Designing a nanobody against a polymerase beta nucleotidyltransferase domain

How can a binder cover hydrophobic side chains while satisfying the charged groups beside them? That is the problem at this site on a bacterial polymerase beta nucleotidyltransferase domain-containing protein, where helices and loops set leucine, isoleucine and cysteine among acidic and basic residues.

Target sequence: MDMECLKKEILKRLDPLEPEAIIIFGSHAWGNPGNDSDLDIYVVTNDDFIPQNYKEKKEITLKVSRAIRDLQRHIPIDIMTHTKKMHQKFVEMNTLFSQSIMQKGIRLK

Starting nanobody: QLQLVESGGGLVQAGGSMRLSCAASRNIRGLLMGWHRQAPGKQRELVAKIFFESTDYADSVKGRFTISRDNTKNTVYLQMNSLKVEDTAVYYCAAENLRSKTSYWGQGTQVTVSS

Backbone model:
Amino acid sequence: MDMECLKKEILKRLDPLEPEAIIIFGSHAWGNPGNDSDLDIYVVTNDDFIPQNYKEKKEITLKVSRAIRDLQRHIPIDIMTHTKKMHQKFVEMNTLFSQSIMQKGIRLK
Amino acid sequence: QLQLVESGGGLVQAGGSMRLSCAASRNIRGLLMGWHRQAPGKQRELVAKIFFESTDYADSVKGRFTISRDNTKNTVYLQMNSLKVEDTAVYYCAAENLRSKTSYWGQGTQVTVSS
């Protein structure tokens, strides 16, 4: 996949949300993506709270997904979204998954 | 199926300008569009590419060439300024569907830059 133009289009759409981080992970970052592989993107928003219910969690994820939806029509994209507080806990858990994202992921921001 | 037809090539003096056009038979909005070139005895090389509004260029043409698109006309352009003899090549328009990874190529248009 041609990553340079794709990175620019992702940044153009997500930068107005002022995210703390944007990271490509999974097969496009450290593997061999197949024809049907989704592009995996981890977004850390600038929100400084932990969602307490489904509505709050949905609001956080929807603002990110809406920003990138027109691109998703042409590229299969999976988005994982965390607030800053959720991200802090995710990193502190120090799982193999969190380590892979933080060490092997391709940072766009 | 997508058909691509290049036009606008020809002979130009060094330092001159030329604009290439690539007409597509179908909507190109979600495609990665690009220009490649092949000089005699050399491998085909990427010159410029555009995806939505984002562009990228080979170092050898940066600052001199501009890729653009008009989605209402299904057309991609390459504006070439400050042309050099080493820009002499057959220029090919290409399209790629990033989801299916299918590529489409035009037949090419000759650009000859004389000193």
């Amino acid at each position: 996949m041609d990553m340079e133009c794709l990175k620019k289009e992702i940044l153009k759409r997500l930068d107005p949300l002022e995210p703390e981080a944007i990271i490509i992970f999974g097969s496009h970052a450290w593997g061999n993506p197949g024809n049907d592989s989704d592009l995996d993107i981890y977004v850390v928003t600038n929100d400084d709270f932990i969602p307490q219910n489904y509505k709050e969690k949905k609001e956080i994820t929807l603002k990110v997904s809406r920003a990138i939806r027109d691109l998703q029509r042409h590229i299969p994209i999976d988005i994982m979204t965390h607030t800053k507080k959720m991200h802090q806990k995710f990193v502190e858990m120090n799982t193999l998954f969190s380590q892979s994202i933080m060490q092997k992921g391709i940072r766009l921001k | 199926q997508l058909q691509l037809v290049e036009s606008g090539g020809g002979l130009v003096q060094a330092g001159g300008s030329m604009r290439l056009s690539c007409a597509a038979s179908r909507n190109i909005r979600g495609l990665l569009m690009g220009w490649h070139r092949q000089a005699p005895g050399k491998q085909r090389e990427l010159v410029a590419k555009i995806f939505f509004e984002s562009t990228d260029y080979a170092d050898s043409v940066k600052g001199r060439f501009t890729i653009s698109r008009d989605n209402t006309k299904n057309t991609v352009y390459l504006q070439m300024n400050s042309l050099k003899v080493e820009d002499t090549a057959v220029y090919y328009c290409a399209a790629e569907n990033l989801r299916s990874k299918t590529s489409y190529w035009g037949q090419g248009t000759q650009v000859t830059v004389s000193s």

Numbering is sequential along each chain and follows no antibody scheme. Initially, the binder's CDR2 lies against the target helix bearing C5, K8, E9 and K12, with binder F51 and F52 also reaching target L71. Each round alters the parent, meaning the best binder so far. All structures and outcomes here are computed predictions, with no binding measurements behind them.

Round 1. Is the variant with L to Y at position 98 predicted to retain less affinity than the parent?

Result: No, it retains about the same, and the parent stays. In CDR3, leucine only grazes target I75, whereas tyrosine rests against target M1 and I75. The added contact brings no evident benefit here.

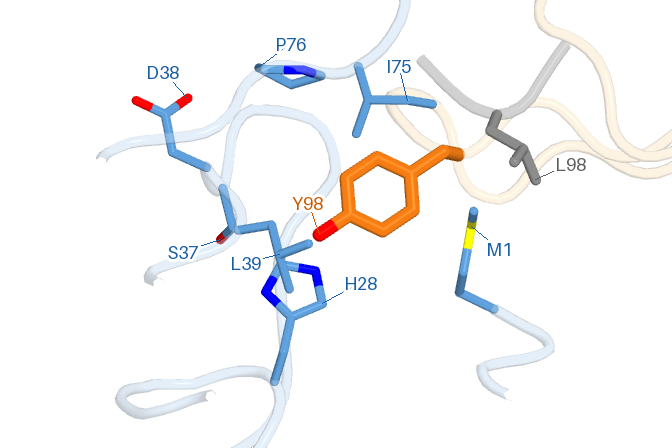
L to Y at position 98 near target M1 and I75, with the old side chain gray, the new one orange and target residues blue. In every panel, a dashed line is a polar contact in that particular model; the text counts only contacts that most of the models share.

Round 2. Is F to R at position 51 a predicted gain or loss for binding?

Result: Seemingly a large loss. This CDR2 phenylalanine nestles among target C5, L6, E9, L71 and I75, and the variant has no reliable placement. Burying a charge in this mostly nonpolar patch is probably costly.

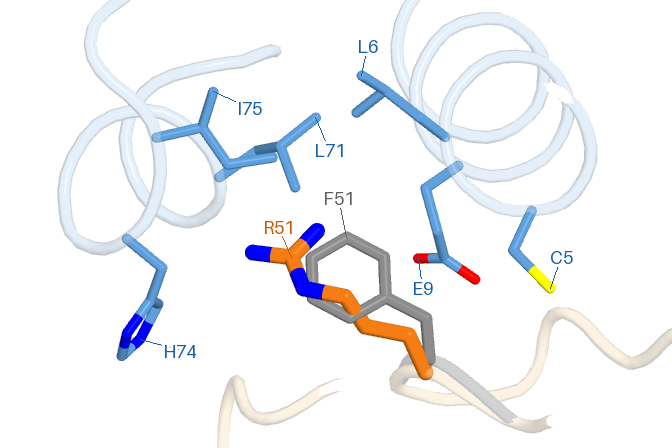
F to R at position 51, overlaid on the parent's pose near target C5, L6 and I75.

Round 3. Do G to T at position 30, F to D at position 52 and S to W at position 54 reduce the modelled hold on the target?

Result: Yes, greatly, and no convincing complex forms. Aspartate puts a negative charge where binder F52 meets target E9, L71 and H74, while tryptophan may crowd the helix. Neither can be blamed individually.

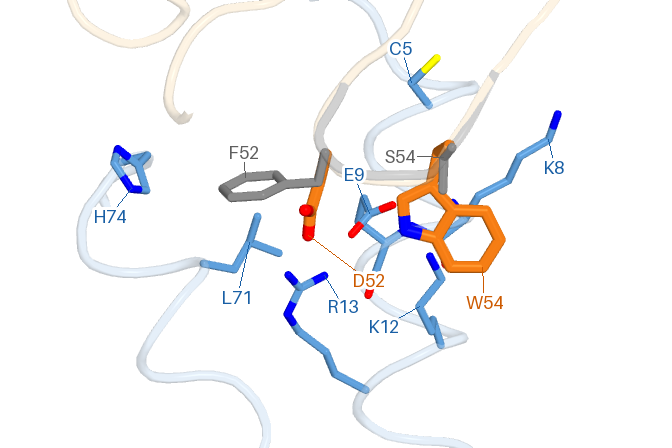
S to W at position 54 and F to D at position 52, overlaid on the parent's pose near target E9 and L71.

Round 4. Does the variant with F to P at position 52 lose predicted affinity?

Result: Yes, much is lost, and its placement becomes uncertain. Proline removes the aromatic ring lying against target E9, L71 and H74, and its constrained backbone may also distort CDR2.

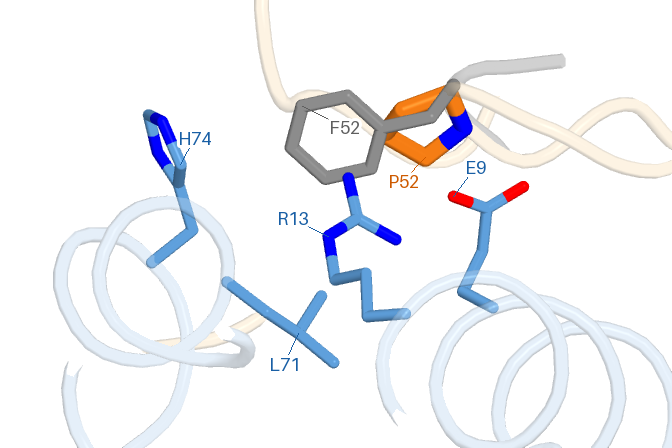
F to P at position 52, overlaid on the parent's pose near target L71 and H74.

Round 5. Would S to R at position 54 tighten or loosen the modelled grip?

Result: Loosen it sharply, leaving no dependable pose. Binder S54 fits against target C5, K8 and E9, hydrogen bonding to E9 through both backbone and side chain. Arginine could complement that acid but is probably too large for the space.

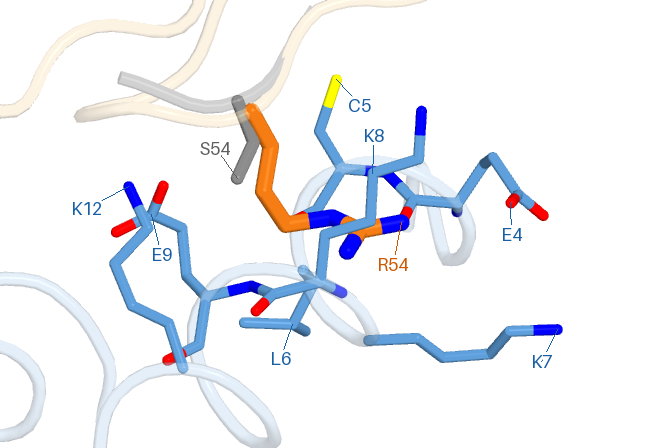
S to R at position 54, overlaid on the parent's pose near target C5, K8 and E9.

Round 6. Is combining G to I at position 30, L to I at position 32, F to D at position 52 and R to Y at position 99 neutral for predicted binding?

Result: No, it is highly detrimental, with no credible docking. In the parent, L32 touches target D2 and R99 touches target P76. Losing the binder's F52 ring is again a plausible cause, though not an isolated one.

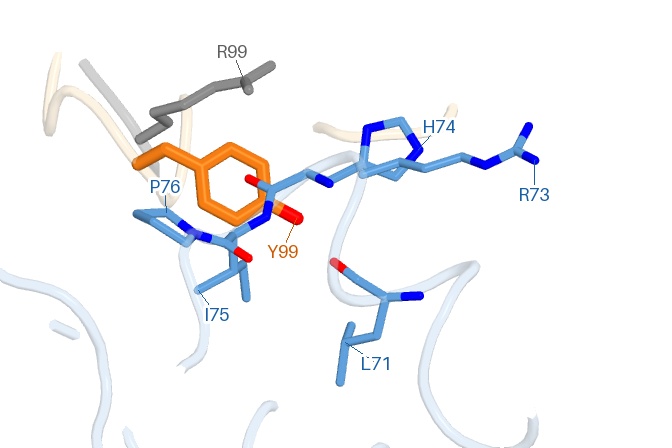
R to Y at position 99, overlaid on the parent's pose near target H74 and P76.

Round 7. With E to Y at position 53, S to L at position 54, D to M at position 56 and K to N at position 101, does the binder retain less predicted affinity?

Result: Yes, far less, and it cannot be placed reliably. Binder E53's salt bridge to target K12 and binder S54's side-chain hydrogen bond to target E9 both become impossible, which may unseat CDR2.

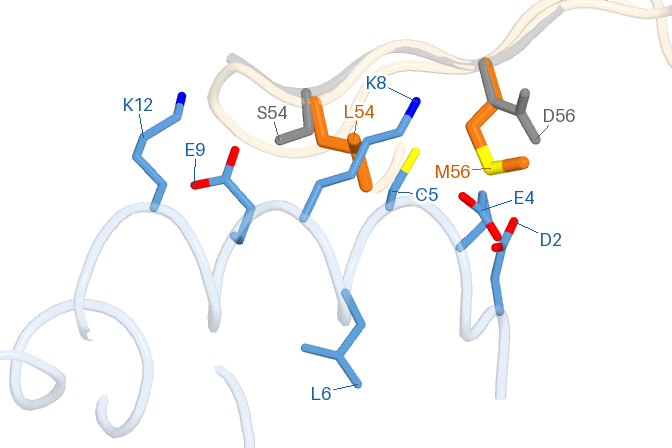
S to L at position 54 and D to M at position 56, overlaid on the parent's pose near target E4, C5 and E9.

Round 8. Is F to L at position 51 a gain or a loss for modelled binding?

Result: Seemingly a gain, and this variant replaces the starting design as parent. Leucine keeps contact with target C5, L6 and E9 while giving up L71 and I75. A smaller hydrophobic group may let CDR2 settle more comfortably against the helix.

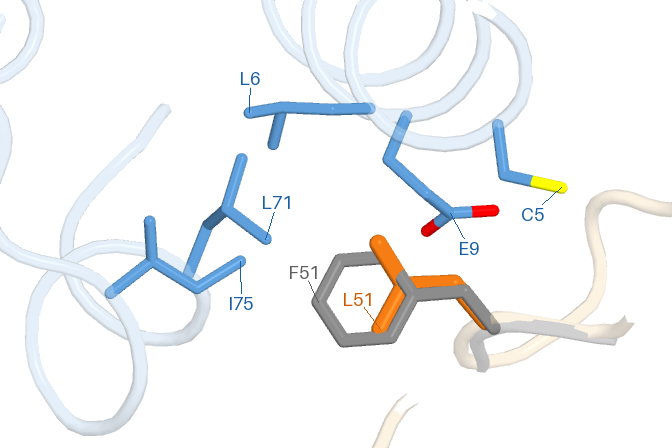
F to L at position 51, among target C5, L6, E9, L71 and I75.

Round 9. Do R to Y at position 29, E to H at position 53 and S to Q at position 54 reduce the predicted hold?

Result: Yes, severely. In CDR1, Y29 gains a hydrogen bond to target D70. However, binder H53 loses the salt bridge to target K12, and binder positions 53 and 54 both lose backbone hydrogen bonds to target E9. These losses appear to outweigh the gain.

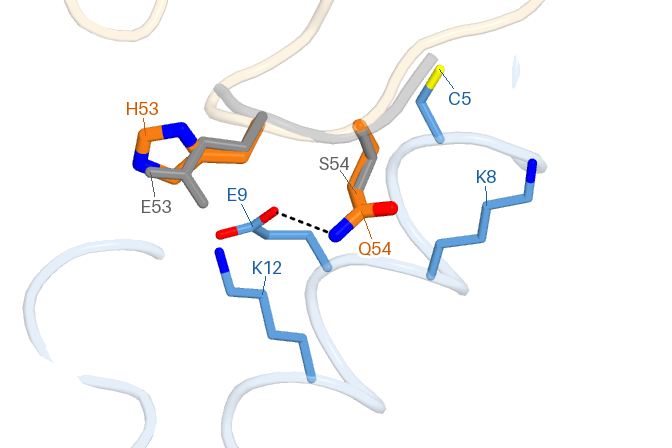
S to Q at position 54 and E to H at position 53, beside target E9 and K12.

Round 10. Does the variant with L to G at position 51, E to D at position 53, D to I at position 56 and R to Q at position 99 lose computed affinity?

Result: Yes, a great deal, and no trustworthy pose emerges. Glycine removes the side chain covering target C5 and L6, and the shorter aspartate may struggle to reach target K12. Either could contribute.

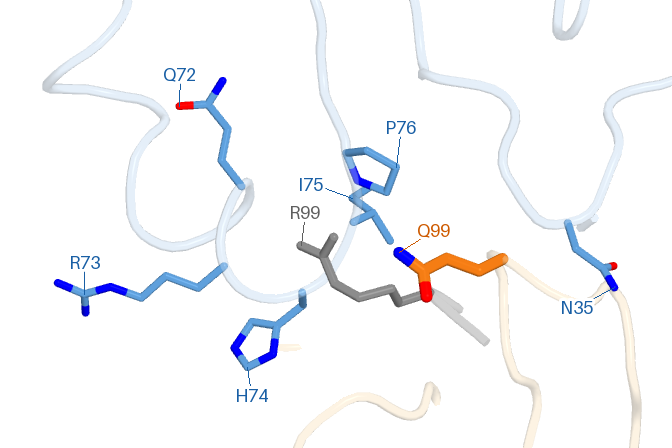
R to Q at position 99, near target Q72 and P76.

Round 11. Would G to T at position 30 tighten or loosen the predicted grip?

Result: Loosen it. Threonine presses against target H74, which glycine only brushes, but binder R99 loses its packing against target P76. Added bulk in CDR1 may disturb the seating of CDR3.

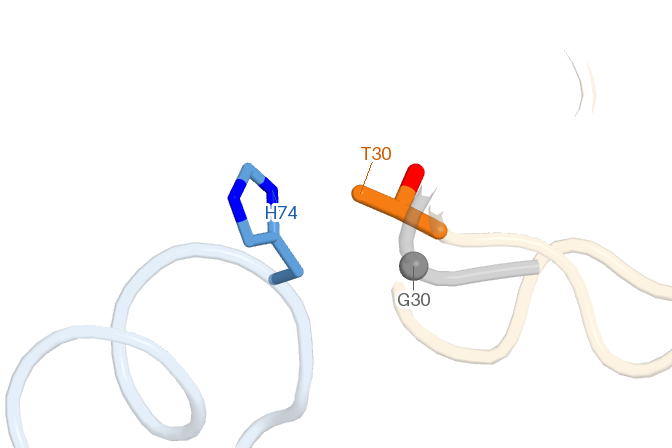
G to T at position 30, beside target H74.

Round 12. Are I to L at position 50, F to W at position 52 and L to R at position 98 together neutral for modelled binding?

Result: No, they are strongly detrimental, leaving the complex uncertain. Tryptophan may be too big for phenylalanine's place against target L71 and H74, and arginine brings charge where leucine meets target I75.

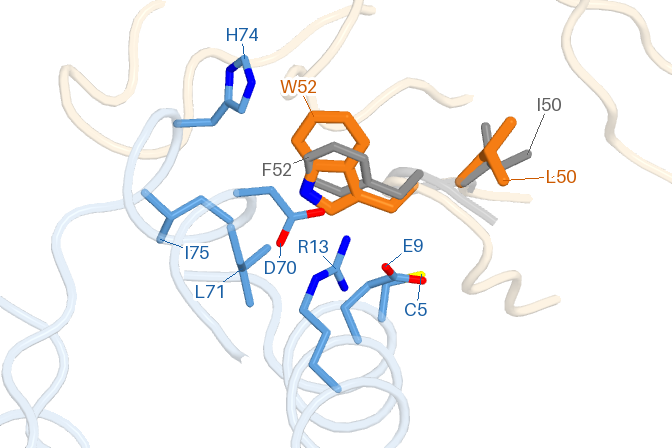
F to W at position 52 and I to L at position 50, overlaid on the parent's pose near target C5, L71 and H74.

Round 13. With D to N at position 56, L to Y at position 98 and S to T at position 100, does the binder retain less predicted affinity?

Result: No, it holds more and becomes the parent. Binder Y98 covers target M1, D2 and I75 and hydrogen bonds to the D2 backbone, while binder T100 makes no lasting contact. Binder K49 gains a salt bridge to target E4, perhaps because the nearby charge at position 56 is gone. Since tyrosine alone is neutral in round 1, any benefit from it seems to depend on context.

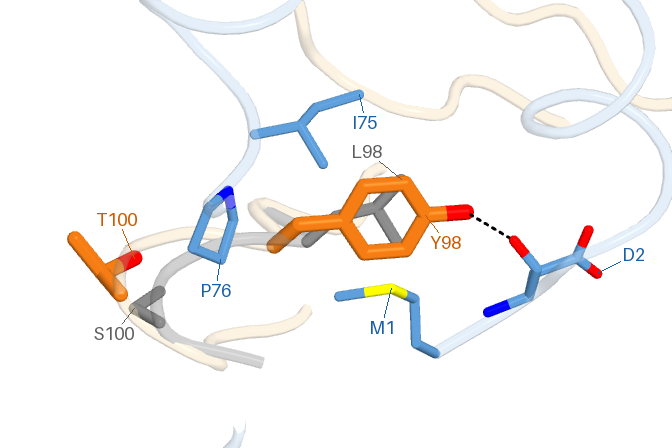
L to Y at position 98 and S to T at position 100, with target M1, D2 and I75.

Round 14. Is R to I at position 29 a predicted gain or loss for binding?

Result: Seemingly a gain, and it is carried forward. Arginine's salt bridge to target D70 disappears, but isoleucine stays against target H74 and adds a backbone hydrogen bond to it. The branched side chain may favor a loop shape that presents this bond.

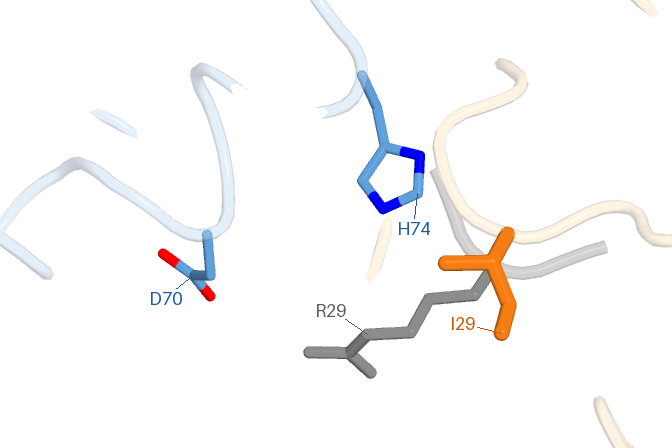
R to I at position 29, beside target D70 and H74.

Round 15. Does R to K at position 99 reduce the modelled hold?

Result: No, the hold is essentially unaffected, and the parent keeps arginine. Both residues hydrogen bond to the backbone of target R73, and lysine also leans on target H74. Either long, positive side chain apparently serves.

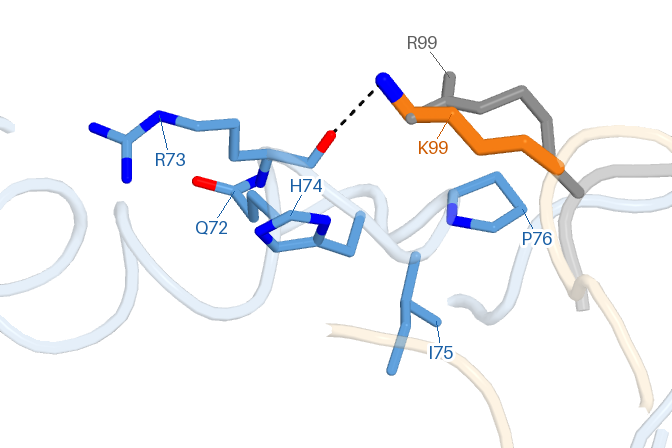
R to K at position 99, near target R73 and H74.

Round 16. Does the variant with L to F at position 32, S to Y at position 54 and K to F at position 101 lose predicted affinity?

Result: Yes, heavily, with no reliable docking. Rings replace the side chains meeting target D2, E9 and N35, respectively. Crowding at binder position 54 would fit round 5, though the other substitutions may contribute.

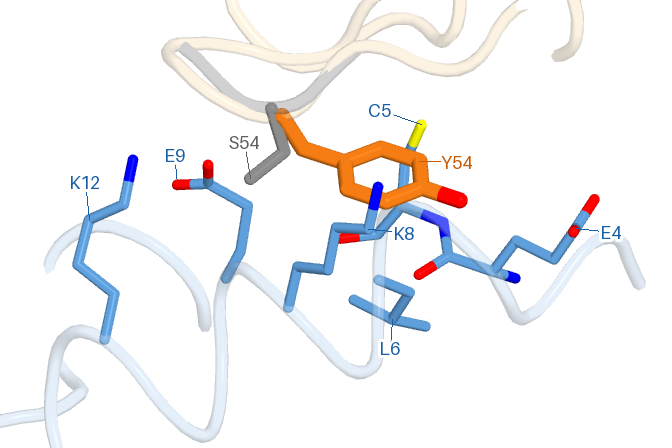
S to Y at position 54, overlaid on the parent's pose near target C5, K8 and E9.

Round 17. Would L to F at position 51, F to T at position 52, T to I at position 55 and Y to H at position 98 tighten or loosen the computed grip?

Result: Loosen it drastically, and no clear pose remains. The set undoes round 8, removes the ring facing target L71 and replaces the tyrosine bonded to target D2, so several losses probably combine.

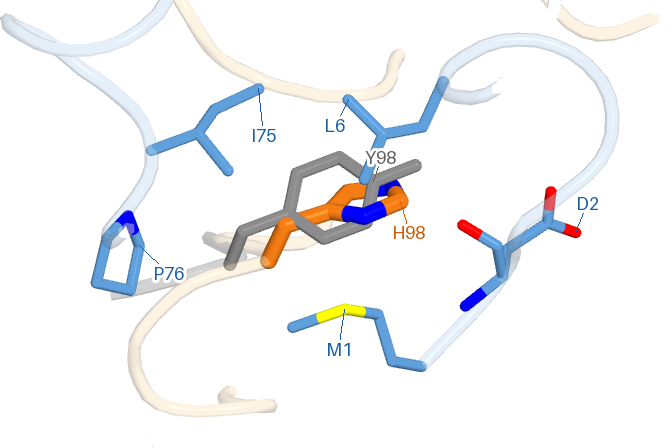
Y to H at position 98, overlaid on the parent's pose near target M1, D2 and I75.

Round 18. Is combining T to P at position 55, N to Y at position 56, E to Y at position 96 and S to T at position 103 neutral for predicted binding?

Result: No, it is beneficial, and all four enter the parent. Binder P55 keeps the backbone hydrogen bond to target K8 and may stiffen CDR2. Binder Y56 rests on target E4, which asparagine only skims. Binder Y96 and T103 make no persistent contact, although removing E96 might ease repulsion from target D2. No substitution can be credited alone.

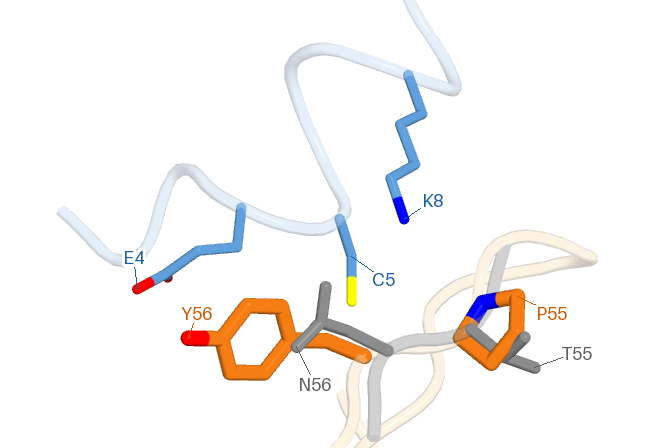
N to Y at position 56 and T to P at position 55, beside target E4, C5 and K8.

Round 19. With L to F at position 51, Y to D at position 56 and Y to L at position 98, does the binder retain less predicted affinity?

Result: Yes, far less, so the parent stays. Binder F51 gains target L71 but loses E9, and binder L98 gives up target M1 and D2. With D56 back beside target E4, binder K49 loses its salt bridge there, consistent with competition between the acids. Binder I29 also loses its hydrogen bond to target H74.

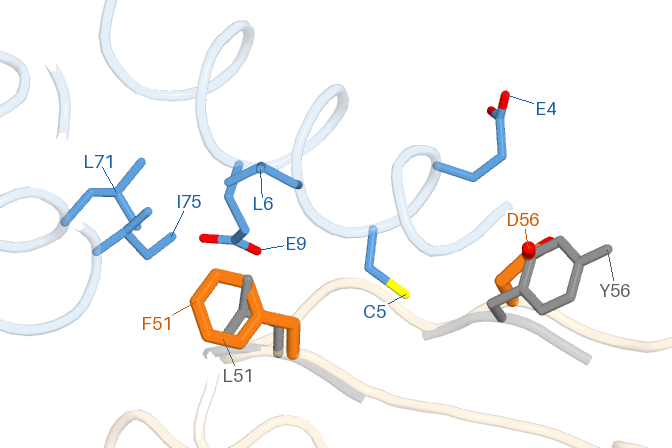
L to F at position 51 and Y to D at position 56, near target E4, C5 and L71.

The best design overall comes from round 18 and is predicted to bind far better than the start. It carries the new residues I29, L51, P55, Y56, Y96, Y98, T100 and T103.

Final nanobody: QLQLVESGGGLVQAGGSMRLSCAASRNIIGLLMGWHRQAPGKQRELVAKILFESPYYADSVKGRFTISRDNTKNTVYLQMNSLKVEDTAVYYCAAYNYRTKTTYWGQGTQVTVSS

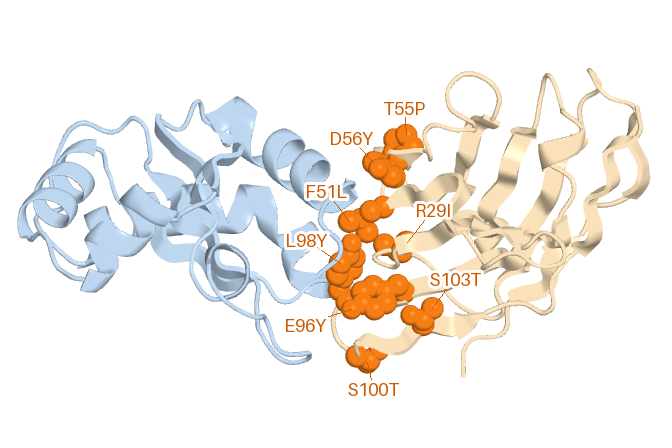
The whole final complex, with the target pale blue, the binder pale orange and side chains that differ from the start as orange spheres.

The predictions favor a binder whose CDR2 fits closely against the target helix. That means leucine at position 51 against target C5, L6 and I75, phenylalanine at 52 against target L71, glutamate at 53 paired with target K12, and a small serine at 54 bonded to target E9. Proline at 55 and an uncharged residue at 56 also appear suitable, though both are tested only in combinations.

Around this core, the favored design pairs binder K49 with target D2 and E4, lays Y98 across target M1, D2 and I75, and bonds the backbone of I29 to target H74. Arginine or lysine at binder position 99 reaches the backbone of target R73. The predictions argue against arginine at binder position 51, replacing F52, enlarging S54 or adding bulk at G30, and against any new contact bought at the expense of CDR2's hydrogen bonds.